Substitutions in an antibody Fv designed against a STAS domain-containing protein

The target was a STAS domain-containing protein from Betaproteobacteria.

Target sequence: MIRDAGDRIEVSGPLTLGKAREMLEAGSALIKRPETVFDLSRVKEVDSSGLTVVFGWVRAAKSQGKTARISNPPQNLLSLAALYGVTELLPLA

Starting Fv: VH: EVKLQESGPGLVAPSQSLSITCTVSGFSSTLERVNWVRQPPGKGLEWLGMITRSGKTAYNSALKSRLSISKDNSKSQVFLKMNSLQTDDTARYYCARARLTIDGAFIDYWGQGTSVTVSS VL: DIELTQSPASLAVSLGQRATISCRASKSVIVFGQELLFWYQQKPGQPPKLLIYLASKLNSGVPDRFWGSGSGTDFTLNIHPVEEEDAATYYCQHMQFIKGTFGAGTKLEIK

A model of the two together, with the target as the first chain:
């Protein structure tokens, strides 16, 4: 589900309500570099909890003086961000 | 320093339209949003709506049919228009800045407000 | 839409005592893992001033005799010890990223 690939963190599986806590915790534990990029290219299912997870990773990195970004966001994540008026907050790589 | 200054008509007749201009100065960002809030004399705050840097708007549902918010970025101005005024629209009208963050878009700078009286 | 109910509408508190102001939301105010509930102070003739953000976090420059607590739908603002300068009206606010609403306000008087 979440794997450290060295130059990025690979995220697979859903970013949905039932998985959000697990994904938040697993990804946060892998924030070790000054900048961490979460690759979402294999994420297919997203609900509003996906934004909870992404912003949770940003907060986790910031608490350590680090940054977190995402790459390859699925279109439905982008659509949800637009719906909630938070597109400008997405930490795009 | 961030500053917001409202300019409005003062007195408006019932059934007429209100137009208020908010002039904004200070730091500029895609994350800055202008909100409109009114306060009738002796009463509480009522959120009216907001506009983003890109021009996206949102309105108080109860007032949406009468409200229009627009802007002119070249003049650093935001405009509030309200139609079909009645005496209970008498209030002090504020424009205010909210900065969008992952912790919300709460209002951190307020204009002084401009008083609008709706009276025949 | 979410409604905020503040209580009491007004209260009078002696200097040095504790003031407690309640805000109840018709629905949970949690959005993306955060309590989007804010407290403002408004003194006569002035625009409002932010006191508390995210239900419990103190805004910069606000004395720590102010604090917020609560979660979900039930929130309080506390002031202890109350000082003369605290005579004001206090509003809770729920502000999603593009929509907001205010409570009706609570007037605090020093007796």

All structures and binding effects described here were predicted, and none was measured.

Round 1 tested H:p.Leu100Ala/L:p.Phe32Tyr/L:p.Ile98Asn (H: and L: mark the sequentially numbered heavy and light chains; unprefixed residues are the target's). H:Leu100 in CDR-H3 had rested against Glu88 and Leu89, and L:Phe32 in CDR-L1 against Leu51, Thr52, Phe55, Tyr84 and Val86. L:Ile98 in CDR-L3 had grazed Leu83, Tyr84 and Gly85. The variant was predicted to bind far less strongly than the starting design, which remained the baseline. It could not be placed reliably on the target. Smaller or more polar side chains may have suited this largely hydrophobic surface poorly.

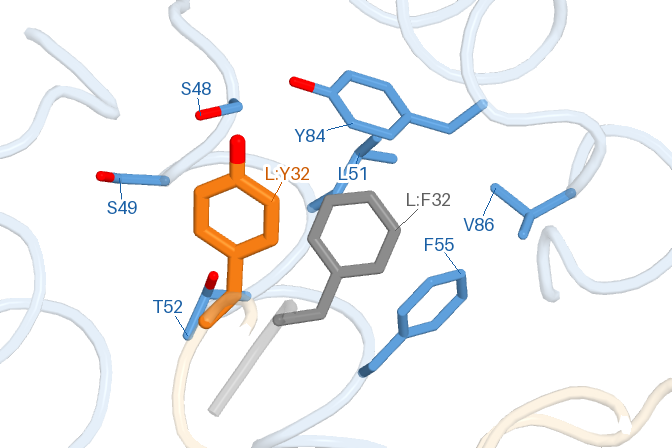
L:p.Phe32Tyr is overlaid on the baseline pose, with the old side chain gray, the new one orange and target residues, including Leu51, Phe55 and Tyr84, blue. The close-ups each come from a single predicted structure, whose polar contacts are dashed; the text follows the consensus of the predictions, so the two can differ.

Round 2 introduced H:p.Asp103Glu/L:p.Gly33Asp/L:p.Phe97Tyr. H:Asp103 in CDR-H3 had formed a salt bridge with Arg59, L:Gly33 in CDR-L1 had brushed Thr52, and L:Phe97 in CDR-L3 had lain against Val86 and Leu89. The variant ranked above the baseline in predicted binding and replaced it. L:Asp33 formed a salt bridge with Arg21 and packed against Thr52, L:Tyr97 kept the existing contacts, and L:Gln34 gained a hydrogen bond to Arg59. H:Glu103 had no stable contact, and H:Ile102 lost Leu89. The new charge pair may have helped outweigh these losses, although it was not tested alone.

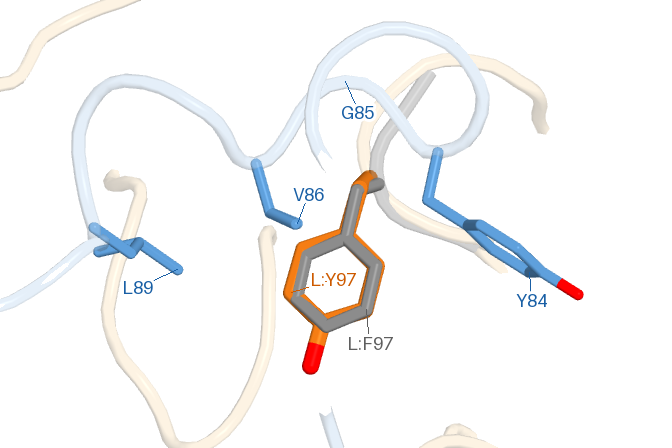
L:p.Phe97Tyr is shown with Tyr84, Gly85, Val86 and Leu89.

Round 3 applied H:p.Glu103Met/L:p.Asp33Glu/L:p.Gln96Ile. L:Asp33 had engaged Arg21 and Thr52, whereas H:Glu103 and the CDR-L3 residue L:Gln96 had no lasting contacts. The computed interface was far worse than that of the baseline. No dependable pose emerged. Glutamate keeps the charge of aspartate but is longer and may have fitted less well beside Arg21, or the two new hydrophobic residues may have disturbed their loops.

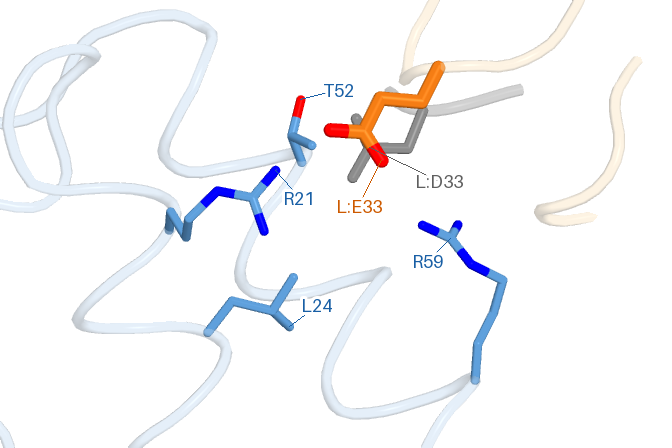
L:p.Asp33Glu is shown with Arg21, Leu24, Thr52 and Arg59.

Round 4 combined H:p.Arg33Ser/H:p.Thr101Phe/L:p.Phe32Pro. H:Arg33 in CDR-H1 had made a salt bridge with Glu88 and a hydrogen bond to the Gly85 backbone, and H:Thr101 in CDR-H3 had grazed Leu89. L:Phe32 had covered the patch around Phe55 while its backbone hydrogen-bonded to Arg59. Predicted binding deteriorated sharply. The bound arrangement was uncertain, but serine cannot form a salt bridge, and proline lacks an aromatic ring and constrains the backbone, so either could have contributed.

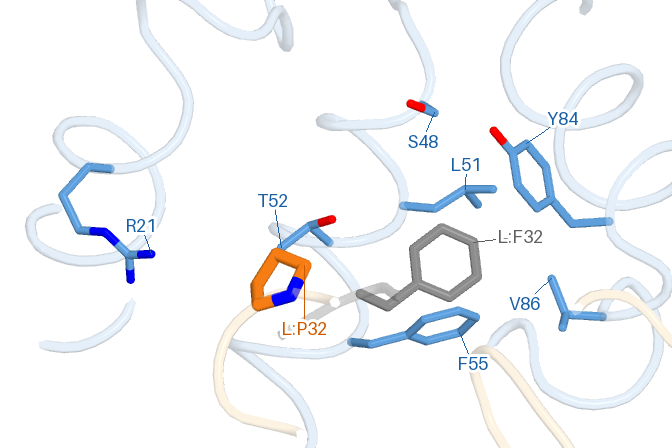
L:p.Phe32Pro is overlaid on the baseline pose beside Leu51, Thr52, Phe55, Tyr84 and Val86.

Round 5 examined H:p.Glu103Asp/L:p.Ile98Thr. H:Glu103 had lacked a stable partner, and L:Ile98 had packed against Tyr84. The expected affinity was about level with that of the baseline, which was retained. H:Asp103 recovered the Arg59 salt bridge and H:Ile102 regained Leu89, but L:Phe32 and L:Gln34 lost their hydrogen bonds to Arg59, and L:Thr98 only skimmed Gly85. The gains and losses appeared to cancel.

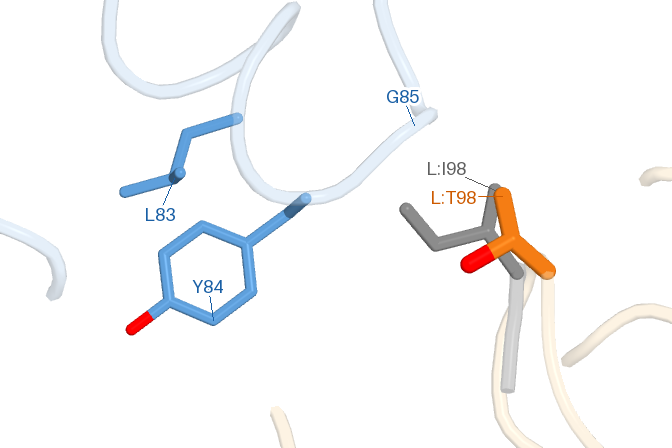
L:p.Ile98Thr is shown with Leu83, Tyr84 and Gly85.

Round 6 tested H:p.Leu31Ser/H:p.Thr101Trp/L:p.Ile98Ser. H:Leu31 in CDR-H1 had no persistent contact in this baseline, H:Thr101 had brushed Leu89, and L:Ile98 had rested on Tyr84. The variant was predicted to underperform the baseline by a wide margin. H:Ser31 and H:Trp101 scarcely reached Glu88 and Leu89, respectively, L:Ser98 had no stable contact, and the H:Ile102 backbone lost its hydrogen bond to Arg59. Reduced packing on Tyr84 and a shift of CDR-H3 around the bulky tryptophan were both plausible causes.

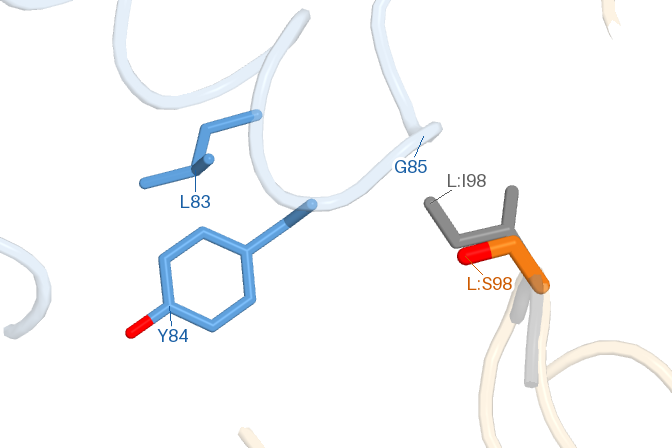
L:p.Ile98Ser is shown with Leu83, Tyr84 and Gly85.

Round 7 introduced H:p.Leu100Phe/H:p.Thr101Tyr. The leucine had packed against Glu88 and Leu89, and the threonine had lightly touched Leu89. Modelled binding was much weaker than for the baseline. Both rings made only glancing contact with Leu89, and the backbone hydrogen bond from H:Ile102 to Arg59 was again lost. The added bulk seemed to prevent CDR-H3 from seating closely.

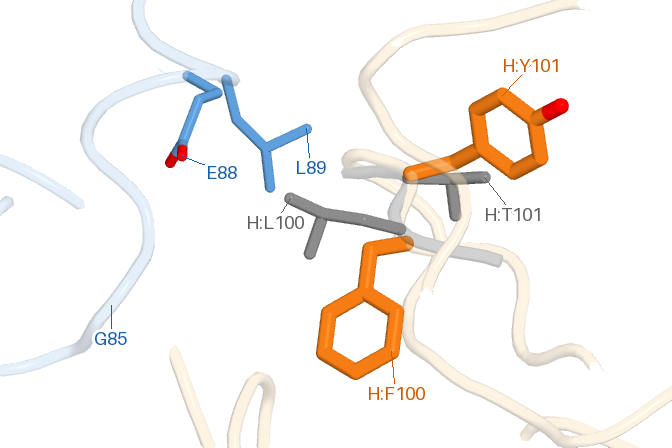
H:p.Leu100Phe/H:p.Thr101Tyr is shown with Gly85, Glu88 and Leu89.

Round 8 applied H:p.Ser54Lys/H:p.Ile102Thr/L:p.Gln34Phe. H:Ser54 in CDR-H2 had no regular partner. H:Ile102 in CDR-H3 had lain against Phe55, Val58 and Arg59, and L:Gln34 in CDR-L1 against Arg59, and both had hydrogen-bonded to that arginine. The variant ranked far below the baseline in predicted binding. Its position on the target was unresolved. A phenylalanine side chain cannot supply glutamine's hydrogen bond, which offered one possible explanation.

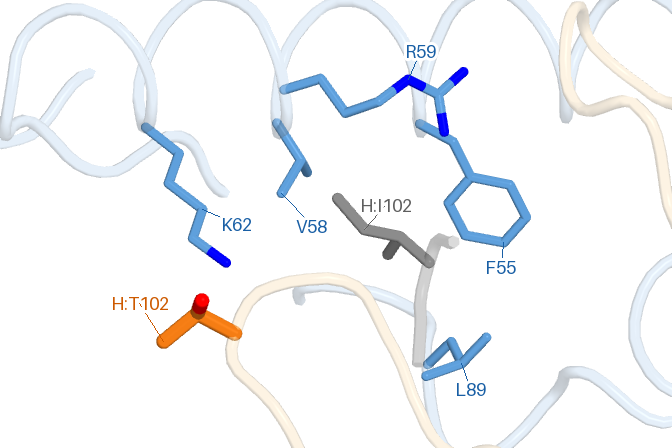
H:p.Ile102Thr is overlaid on the baseline pose beside Phe55, Val58, Arg59, Lys62 and Leu89.

Round 9 combined H:p.Ile102Val/L:p.Asp33Pro. H:Ile102 had contacted Phe55, Val58 and Arg59, and L:Asp33 had engaged Arg21 and Thr52. The predicted interface was much poorer than that of the baseline. No reliable complex was obtained. Proline removed the charge that paired with Arg21 and may have distorted CDR-L1, while the effect of the shorter valine could not be separated.

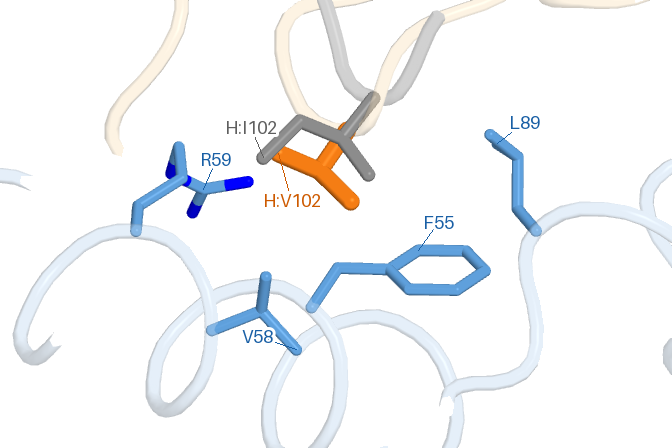
H:p.Ile102Val is shown with Phe55, Val58, Arg59 and Leu89.

Round 10 examined H:p.Arg33His/L:p.Asp33Trp. The original residues had formed salt bridges with Glu88 and Arg21, respectively. Computed binding deteriorated greatly. H:His33 only brushed Glu88, L:Trp33 spread over Ala20, Arg21, Leu24 and Thr52, and L:Gln34 lost its hydrogen bond to Arg59. Broader packing apparently could not replace the charge pairs and the hydrogen bond to Gly85.

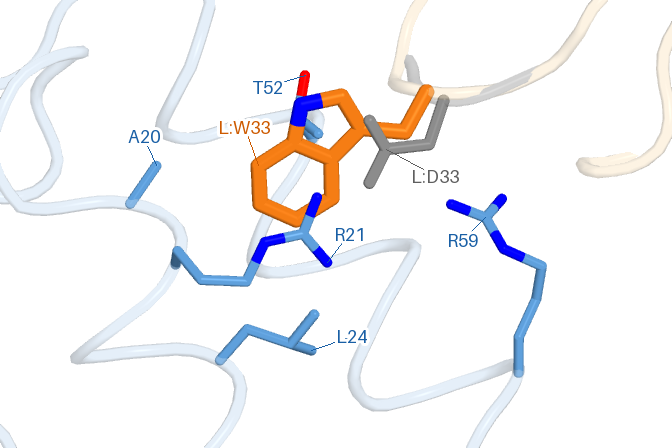
L:p.Asp33Trp is shown with Ala20, Arg21, Leu24, Thr52 and Arg59.

Round 11 tested H:p.Arg33Lys/H:p.Leu100Phe/L:p.Phe32His. H:Arg33 had bonded to Gly85 and Glu88, H:Leu100 had rested on Glu88 and Leu89, and L:Phe32 had occupied the hydrophobic patch. A large loss in affinity was predicted. The new contacts could not be assigned with confidence. Lysine lacks arginine's hydrogen-bonding geometry, phenylalanine is bulkier than leucine, and histidine is more polar than phenylalanine, any of which may have mattered.

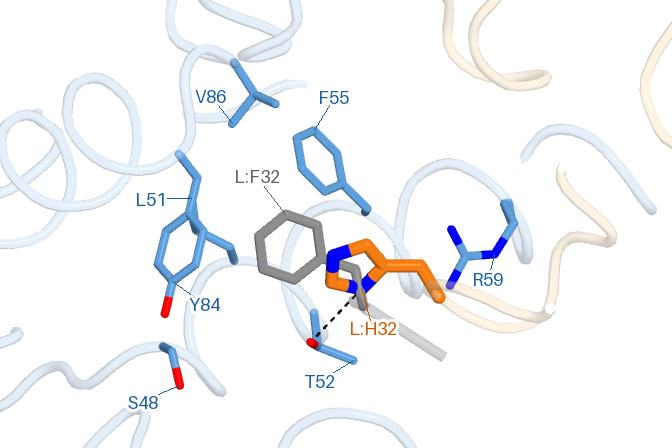
L:p.Phe32His is shown with Leu51, Thr52, Phe55, Tyr84 and Val86.

Round 12 introduced H:p.Thr101Ile/L:p.Phe32Met. H:Thr101 had skimmed Leu89, and L:Phe32 had sat among Leu51, Thr52, Phe55, Tyr84 and Val86. In predicted binding, the variant fell far short of the baseline. It had no well-defined pose. Flexible methionine may have been a poor replacement for a flat ring despite being hydrophobic, though the heavy-chain substitution could also have contributed.

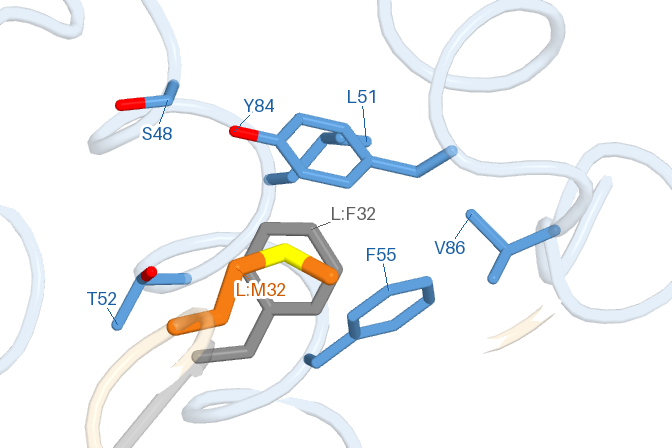
L:p.Phe32Met is shown with Leu51, Thr52, Phe55, Tyr84 and Val86.

Round 13 applied H:p.Ser54Arg/L:p.Val31Leu, in CDR-H2 and CDR-L1. Neither original residue had touched the target consistently. The variant was predicted to bind more strongly and became the baseline. L:Leu31 packed against Tyr84, H:Arg54 grazed Glu88, and H:Leu100 gained contact with Val86. The longer leucine probably extended the hydrophobic interface, and the arginine may have added attraction to Glu88, but their contributions were not separated.

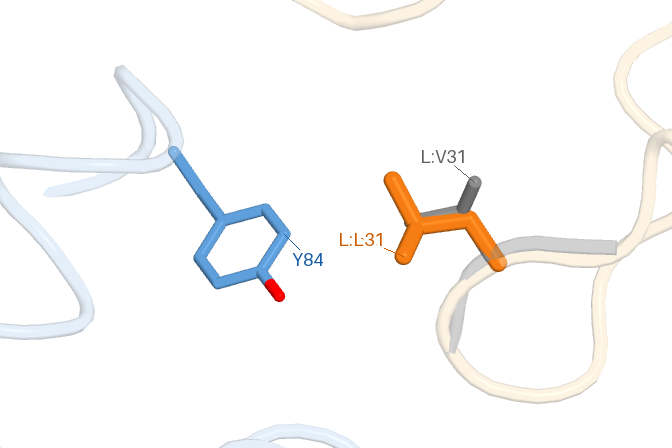
L:p.Val31Leu is shown with Tyr84.

Round 14 combined H:p.Leu31Lys/L:p.Gln34Phe/L:p.Lys57Glu. In the new baseline, H:Leu31 had packed against Glu88 and L:Gln34 against Arg59, while L:Lys57 in CDR-L2 had no stable contact. Predicted binding worsened substantially. Neither H:Lys31 nor L:Glu57 held a contact, and L:Phe34 remained against Arg59. H:Arg53 gained a salt bridge with Glu88, L:Tyr97 reached Leu89 and L:Ile98 reached Gly85. However, H:Leu100 lost Val86 and the L:Phe32 backbone lost its hydrogen bond to Arg59, and these losses may have counted for more.

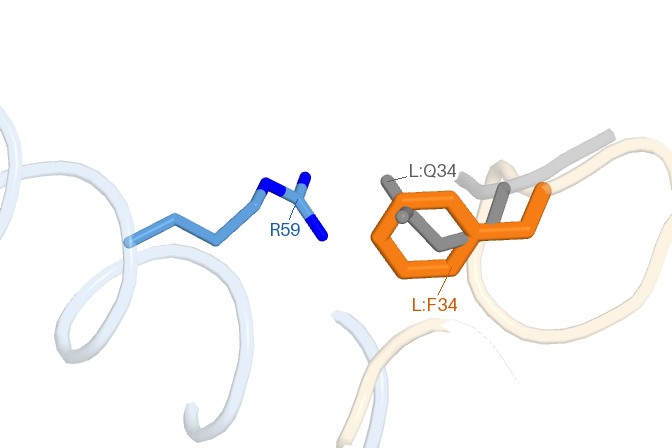
L:p.Gln34Phe is shown with Arg59.

Round 15 examined H:p.Ile102Thr/L:p.Gln34Phe. H:Ile102 had rested on Phe55 and Arg59, and L:Gln34 on Arg59. The expected affinity dropped far below that of the baseline. H:Thr102 contacted Phe55 and Leu89 and hydrogen-bonded to Arg59, L:Phe34 lay against Arg59, and L:Ile98 gained Gly85. Both the L:Phe32 hydrogen bond to Arg59 and the L:Asp33 salt bridge with Arg21 disappeared, suggesting that the new ring had unsettled its neighbours in CDR-L1.

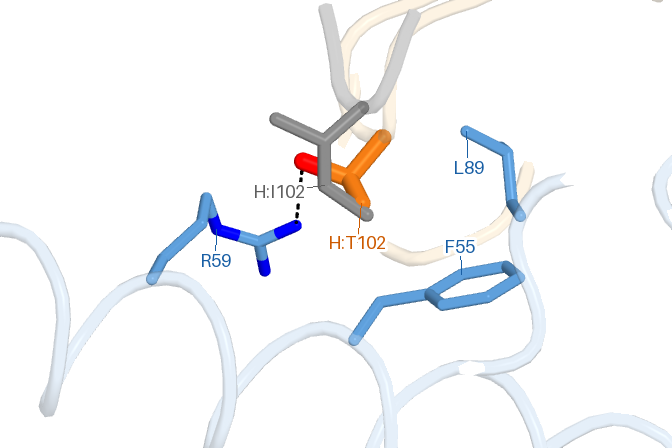
H:p.Ile102Thr is shown with Phe55, Arg59 and Leu89.

Round 16 tested H:p.Ala58Tyr/H:p.Ile102Thr/L:p.Ile98Thr. H:Ala58 in CDR-H2 had no lasting contact, H:Ile102 had touched Phe55 and Arg59, and L:Ile98 had packed against Tyr84. The variant roughly matched the baseline in predicted binding and was not carried forward. H:Thr102 packed against Phe55, Val58, Arg59 and Leu89, with a backbone hydrogen bond to Arg59. H:Tyr58 brushed Gly85, and L:Thr98 brushed Tyr84 and Gly85. H:Thr102 thus seemed tolerable in this setting, making L:Phe34 the likelier liability in rounds 8 and 15.

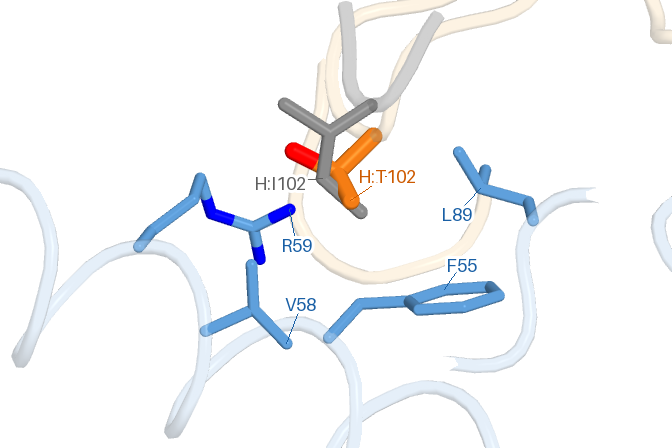
H:p.Ile102Thr is shown with Phe55, Val58, Arg59 and Leu89.

The best design was that of round 13, which carried H:p.Ser54Arg/H:p.Asp103Glu/L:p.Val31Leu/L:p.Gly33Asp/L:p.Phe97Tyr. It ranked far above the starting design in predicted binding, and its interface was modelled with confidence.

Final Fv: VH: EVKLQESGPGLVAPSQSLSITCTVSGFSSTLERVNWVRQPPGKGLEWLGMITRRGKTAYNSALKSRLSISKDNSKSQVFLKMNSLQTDDTARYYCARARLTIEGAFIDYWGQGTSVTVSS VL: DIELTQSPASLAVSLGQRATISCRASKSVILFDQELLFWYQQKPGQPPKLLIYLASKLNSGVPDRFWGSGSGTDFTLNIHPVEEEDAATYYCQHMQYIKGTFGAGTKLEIK

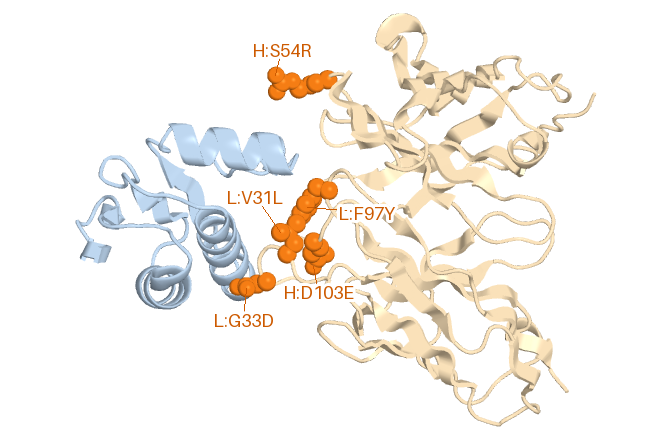
The whole final complex is shown with the target pale blue, the binder pale orange and the side chains that differ from the start as orange spheres.

Because substitutions were always made in groups, the preferences of individual positions remained inferences. The predictions favored a hydrophobic centre, with L:Phe32 against the helical residues Leu51, Thr52, Phe55, Tyr84 and Val86. Around it, they favored aliphatic L:Leu31 on Tyr84 and H:Leu100 on Val86 and Leu89, with an aromatic ring at L:97 beside Val86. Isoleucine suited H:102 at Phe55 and Arg59 and L:98 at Tyr84, although threonine was tolerated at both in some combinations. Flanking this centre, the preferred side chains were basic H:Arg33 for Glu88 and the Gly85 backbone, short acidic L:Asp33 for Arg21, and polar L:Gln34 beside Arg59. A salt bridge from H:103 appeared dispensable.

The predictions disfavored every combination that replaced L:Phe32, H:Arg33, H:Leu100 or L:Asp33, even conservatively, as well as those that enlarged H:Thr101 or placed phenylalanine at L:34. They favored keeping the centre intact and adding complementary contacts from the positions beside it.